# Nanobody substitutions at the surface of a bacterial HPt domain

The target was a bacterial HPt domain-containing protein.

Target sequence: MDFKHLANELGVGEDIFIELVDSWINSTGEDIVTLESVRDASDINKAVDYAHKIKGASFQLGFNEIAEVAKSVEIRARSGSIEGLAAALGELRTKRVEIMEFRKNFPTHA

Starting nanobody, numbered sequentially along the chain: QVQLVESGGGLVQPGGSLRLSCVDSRSISDDYLMNWYRQAPGKERELVAALAADVLKYYADSVKGRFTISRDNAKNTVYLQMRDLKPEDTAVYYCNLPIRGNPGNNPWGQGTQVTVSS

Predicted starting complex, target first:
Amino acid sequence: MDFKHLANELGVGEDIFIELVDSWINSTGEDIVTLESVRDASDINKAVDYAHKIKGASFQLGFNEIAEVAKSVEIRARSGSIEGLAAALGELRTKRVEIMEFRKNFPTHA
Amino acid sequence: QVQLVESGGGLVQPGGSLRLSCVDSRSISDDYLMNWYRQAPGKERELVAALAADVLKYYADSVKGRFTISRDNAKNTVYLQMRDLKPEDTAVYYCNLPIRGNPGNNPWGQGTQVTVSS
């Protein structure tokens, strides 16, 4: 993970990018908790909406592997299925921790 | 060509509020970074707030807790809600929509003047 490169691709300074990453960490954490509450098809719209949020936010920052996991959840939910949701949430949690570790170790001054 | 139109500026007393608008003639999607900048007389343009994917936010330290950036996709509009305005907030405010991988292409609009004065 190369936050310096990703910041440059987005056209912002590194200090700005790491604040966007902090925002992503918080938002995605809340969205994962919400998705953990989905138990059956009666909550399918919640699965669609929150997977879509994680996908969009992840693509925007260039976290493409994370975005693809969320995209797969969104696609299955739009077809009426939460199959694979628990496995995807496990993967999202793991990748979120990885982003947190990169963020923690990133230099905070110019 | 894409043109961004800023509006909502004006003259306001210290402690007052304004809501700036930025309208984009394109269909705004979550794929764009939505930035507000300001430029005070004799100073360089500075990034004040950024919104990515409707949820990811940045604020300059000088405006944290006072300014809120938001988007209304139905109206193709990005807002900067400014509260507790101070004389040092006096500037021309601009919006800009950089695209990841090609951020330098968008021209600046005319901006909207915000003046905070008693």

None of these binders was made or tested, so all structures and binding effects are predictions.

## The CDR2 face and its neighbouring loops

Round 1 paired A53→P in the binder's CDR2 with P103→T in CDR3. A53 had rested against target A57, and P103 against target L10 and G11. With these introduced, the predicted verdict for binding was impairment. The variant could not be placed reliably, so no contacts explained the loss. Adding one proline and removing another may have reshaped the loops. The starting design remained the reference, the best design so far.

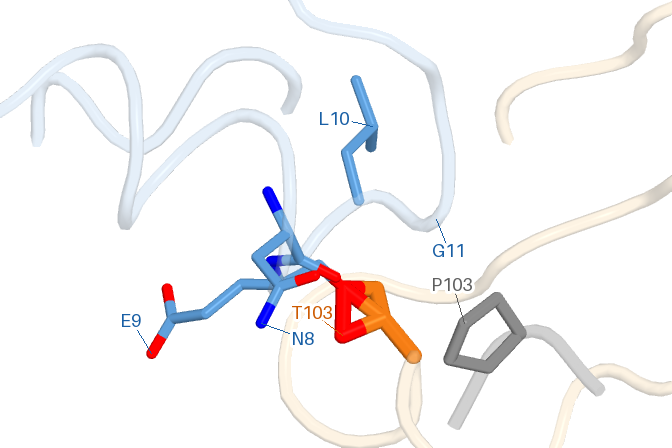
P103→T beside target E9, L10 and G11, with the old side chain gray, the new one orange and target residues blue. These views use one predicted model apiece and draw its polar contacts as dashes; only those that persist from model to model count as bonds in the text.

Round 2 combined A52→L and N102→R. A52 had contacted target Q60, while N102 only grazed target E9. The variant's modelled grip tightened, and it became the reference. L52 kept target Q60 and added L61, whereas R102 found no stable partner. Leucine's longer nonpolar reach was a plausible reason, although the substitutions were not tried separately.

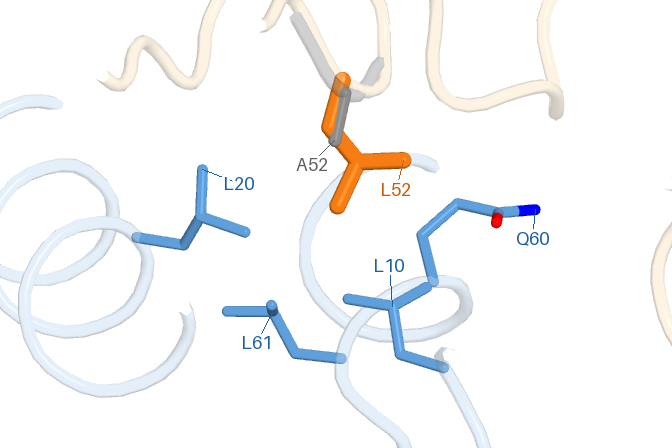
A52→L among target L10, L20, Q60 and L61.

Round 3 brought D31→G in CDR1 and K57→T in CDR2. The old residues had made backbone hydrogen bonds to target Q60 and S23, respectively. This entry was a predicted improvement on the reference, and both substitutions were carried forward. T57 preserved its bond, and G31 merely brushed target Q60. Binder L52 gained target L10 and L20, and binder A53 gained target Q60. The smaller side chains may have let CDR2 settle closer.

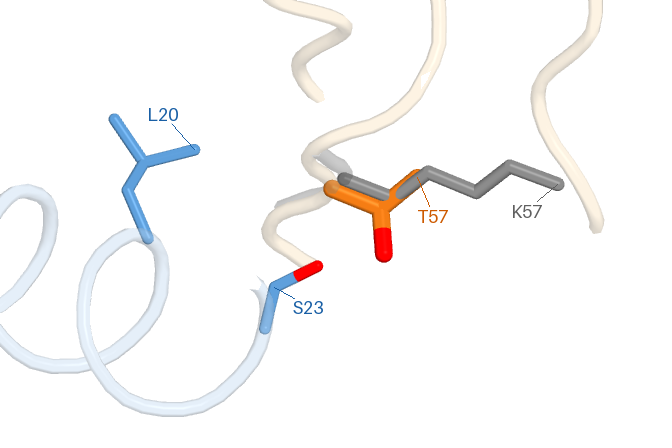
K57→T beside target L20 and S23.

Round 4 tried G31→N, L33→H and L52→Y. G31 and L33 had lightly touched target Q60 and V12, respectively, while L52 lay against target L10, L20, Q60 and L61. When it came to predicted binding, things stayed about where they were, and the reference was kept. Y52 retained target L20 and Q60, H33 grazed Q60, and N31 had no lasting contact. Binder L47, A53 and V55 each lost some packing, so the contacts did not explain the even result.

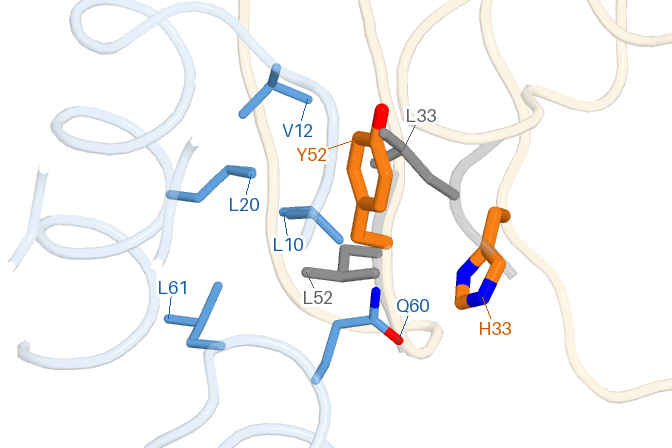
L52→Y and L33→H with target L10, V12, L20, Q60 and L61.

Round 5 made L52→F and L56→F. L52 had its contacts with target L10, L20, Q60 and L61, and L56 sat among target S23, W24, A57 and L61. The predicted effect was much weaker binding. The binder shifted, leaving F56 against target S23 alone, though F52 remained well surrounded. Binder T57 lost its hydrogen bond, and framework residue K64 lost its salt bridge to target E19. The ring at binder position 56 may have fitted poorly where a branched leucine had nested.

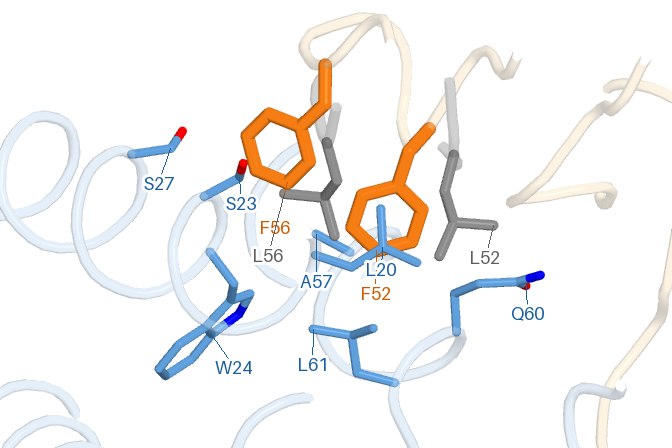
L52→F and L56→F with target L20, S23, W24, A57, Q60 and L61.

Round 6 introduced G31→S and L56→N. G31 had skimmed target Q60, and L56 had occupied the patch around target W24. The computed verdict for binding was severe impairment. No dependable bound arrangement emerged. A polar amide would plausibly be a poor replacement for leucine against tryptophan, alanine and leucine, though the serine's share was unknown.

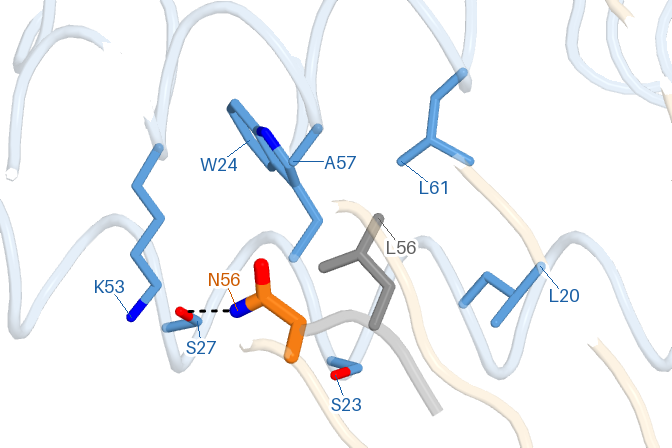
L56→N near target S23, W24, A57 and L61.

## CDR1, CDR3 and the surface around target L10

Round 7 combined L33→M, M34→R and I99→R. L33 had just reached target V12, and the other two had no consistent target contact. The predicted grip tightened, making this the new reference. M33 now packed against target V12, neither arginine engaged the target steadily, and binder L52 lost target L61. Flexible methionine may have reached the valine more easily, but indirect effects of the arginines could not be excluded.

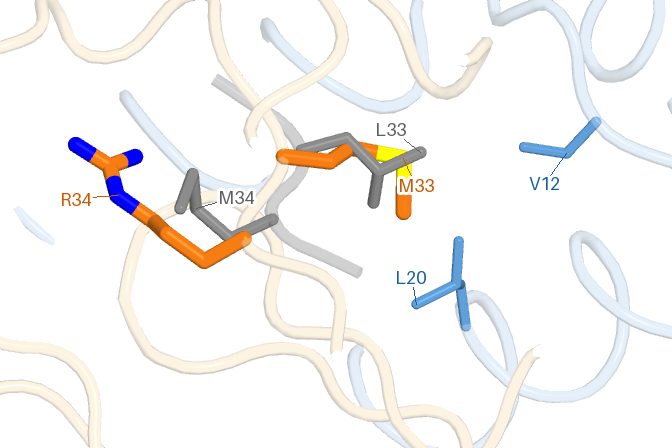
L33→M and M34→R with target V12 and L20.

Round 8 paired G31→S with L52→R. G31 had been at the edge of target Q60, and L52 against target L10 and Q60. The entry was a large predicted regression from the reference. Yet S31 still grazed target Q60, and R52 kept both partners while adding a hydrogen bond to Q60. The contacts did not account for the drop. One possibility was the cost of partly burying a charge beside the target's leucines.

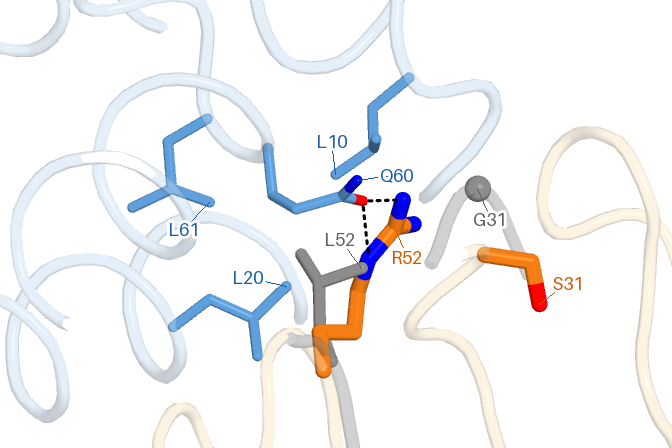
L52→R and G31→S with target L10, L20, Q60 and L61.

Round 9 made R100→E and G101→D in CDR3. R100 had lain on target L10 and hydrogen-bonded to the backbone of target E9 and G11, while G101 skimmed target L10 through V12. As for modelled binding, it got far worse. Neither new residue held on to the target, and binder Y59 lost its backbone hydrogen bond to target E19. Two carboxylates near target E9 may have been repelled, on top of losing the arginine's interactions.

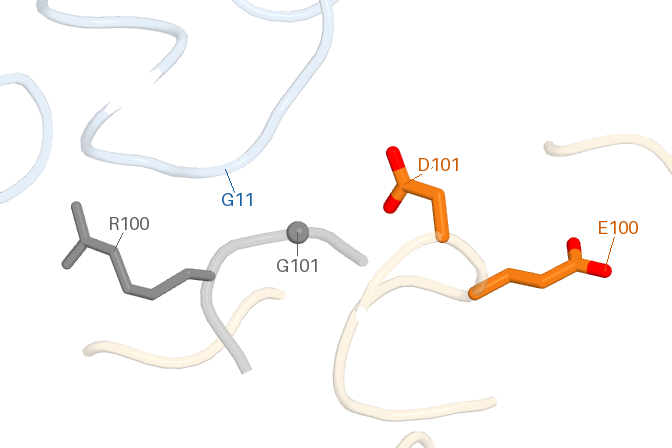
R100→E and G101→D near target G11, with the old binder laid onto the new pose.

## CDR2 along the target helices

Round 10 tried L52→F with T57→K. L52 had touched target L10 and Q60, and T57 had made its backbone bond to target S23. The expected effect was much weaker binding. F52 kept only target Q60, and although K57 preserved its bond, binder Y59 lost the one to target E19. CDR2 may have seated less well. Ring size alone was an unconvincing explanation, since the round 4 variant had tolerated tyrosine at position 52.

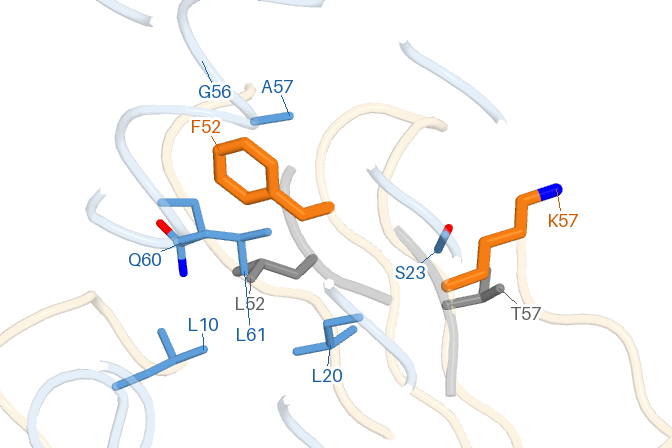
L52→F and T57→K with target L10, L20, S23 and Q60.

Round 11 introduced G31→Y and Y58→R. G31 had made only glancing contact with target Q60, whereas Y58 lay across target I16 and E19. With this pair in place, the predicted verdict was a major impairment of binding. No trustworthy complex was obtained. Arginine might seem a natural partner for the glutamate, but it may have covered the isoleucine less well than a ring did. The added bulk at binder position 31 could also have mattered.

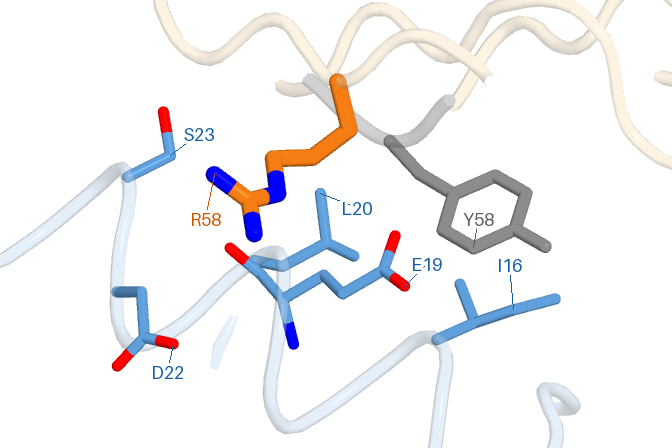
Y58→R beside target I16, E19, L20, D22 and S23.

Round 12 combined L56→D and Y58→S, replacing the residues that had covered the target's W24 patch and its I16 and E19. The computed grip loosened greatly. In a shifted pose, D56 hydrogen-bonded to target S23 and S27, and S58 to target E19. Meanwhile binder T57 lost its bond to target S23, and binder L52 traded target L10 for A57 and L61. The new polar bonds probably could not repay the loss of nonpolar burial, since water already satisfies such groups in the unbound proteins.

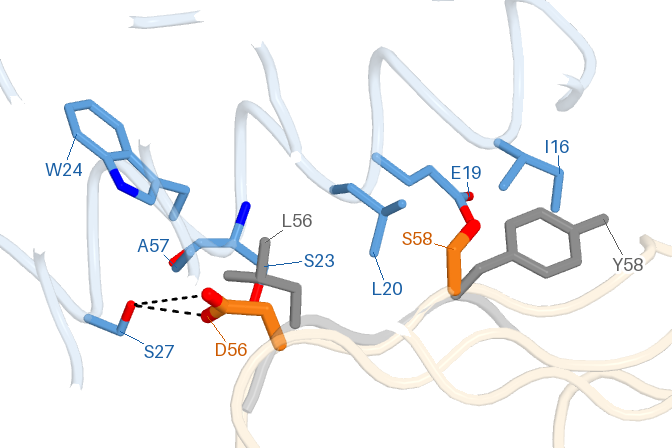
L56→D and Y58→S with target I16, E19, S23, W24 and S27.

## CDR3 at the target's G11 loop

Round 13 made G101→K and R102→Y. G101 had brushed target L10 through V12, and in this reference R102 lay against target G11 and hydrogen-bonded to its backbone. The entry showed essentially no predicted change from the reference, which was retained. Y102 had no steady partner, but K101 packed against target L10, and binder R100 and L52 gained packing on target G11 and L61, respectively. The gains and losses may have cancelled.

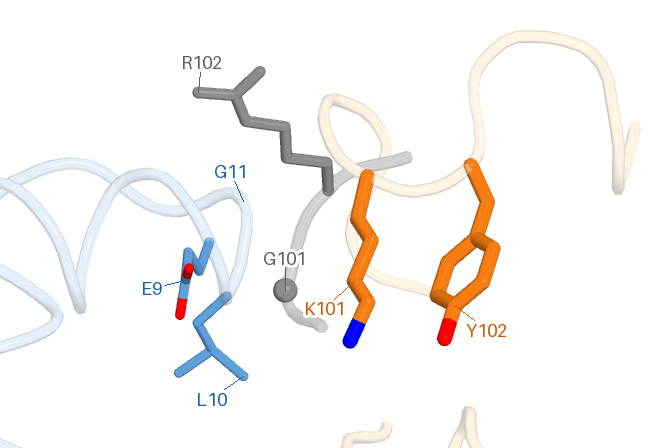
G101→K and R102→Y near target E9, L10 and G11, with the old binder laid onto the new pose.

## The binder stretch from L52 to Y59

Round 14 brought G31→N, Y58→D and Y59→N. G31 had grazed target Q60, Y58 had covered target I16 and E19, and Y59 had bonded to that glutamate through its backbone. For this trio, predicted binding got much worse. The variant had no convincing placement on the target. Aspartate at binder position 58 was a reasonable suspect, as it removed a ring and put negative charge near target E19, but its effect was not isolated.

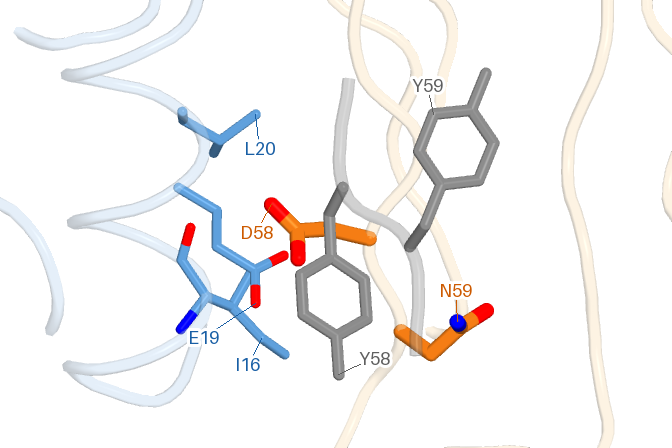
Y58→D and Y59→N beside target I16, E19 and L20.

Round 15 tried L52→Q, A53→H and R102→S. L52 had contacted target L10 and Q60, A53 target A57 and Q60, and R102 target G11. The modelled effect was far weaker binding. The binder's position was too uncertain to assign contacts. Histidine may have crowded a space suited to alanine, while the other substitutions gave up nonpolar surface and reach.

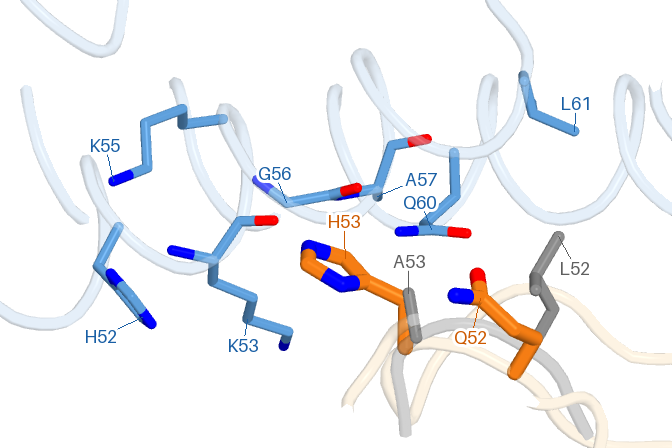
A53→H and L52→Q near target G56, A57, Q60 and L61, with the variant laid onto the earlier design's pose.

Round 16 combined M33→P, L56→W and Y58→L. M33 had rested on target V12, L56 in the target's W24 patch, and Y58 on target I16 and E19. Once these were introduced, the computed verdict was heavy impairment of binding. No reliable docking resulted. All three replacements were largely nonpolar, which suggested that shape mattered too: tryptophan may have been oversized, and proline may have distorted CDR1.

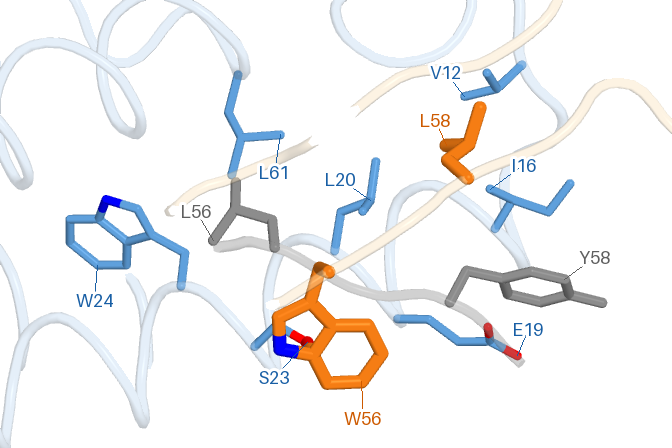
L56→W and Y58→L with target I16, E19, S23, W24 and L61.

Round 17 paired T57→K with G101→T. T57 had bonded through its backbone to target S23, and G101 had lightly met target L10 through V12. The variant's predicted grip loosened sharply. K57 kept the bond, T101 had no persistent contact, and binder M33 gained target L20, none of which explained so large a drop. Together with rounds 3 and 10, this suggested a preference for threonine over lysine at binder position 57, perhaps because its branched side chain favors an extended backbone.

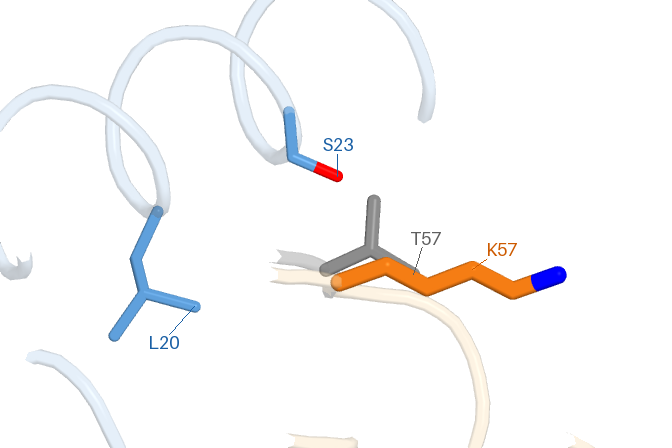
T57→K beside target L20 and S23.

## The whole interface

The best design was the round 7 reference, carrying D31→G, L33→M, M34→R, A52→L, K57→T, I99→R and N102→R. It was predicted to bind far better than the starting nanobody, with a confidently modelled interface.

Its sequence: QVQLVESGGGLVQPGGSLRLSCVDSRSISDGYMRNWYRQAPGKERELVAALLADVLTYYADSVKGRFTISRDNAKNTVYLQMRDLKPEDTAVYYCNLPRRGRPGNNPWGQGTQVTVSS

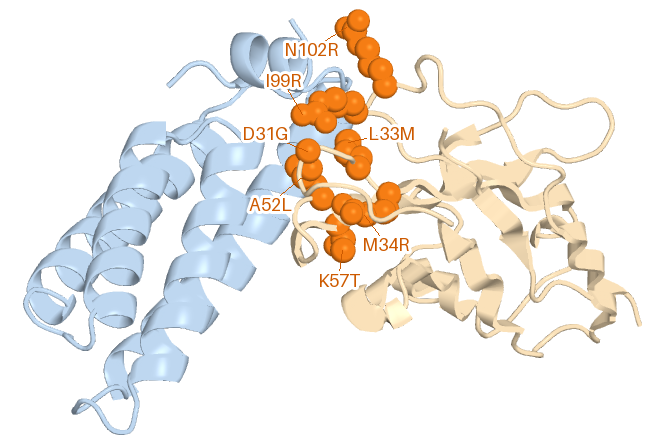
The final complex, with the target pale blue, the binder pale orange and side chains that differ from the start as orange spheres.

The predictions favored a binder built around CDR2, though substitutions always came in groups, so each preference is an inference. Binder L56 filled the patch formed by target S23, W24, A57 and L61, and binder Y58 covered target I16 and E19. Every variant that replaced either was predicted to bind far worse. Nearby, the favored binder residues were leucine at 52 against target L10 and Q60, a small alanine at 53, and threonine at 57. Backbone hydrogen bonds from binder T57 and Y59, along with the K64 salt bridge, tied this stretch to target S23 and E19.

Around target E9 to V12, the predictions favored a flexible nonpolar M33 on the binder and an R100 able to bond to the target backbone, with more latitude at binder positions 101 and 102. They argued against an acidic pair at binder positions 100 and 101, polar or bulky aromatic residues at 56, losing the ring at 58, arginine or glutamine at 52, proline or histidine at 53, and lysine at 57. Overall, they favored well-fitted nonpolar side chains in CDR2 over polar replacements, even those that added hydrogen bonds.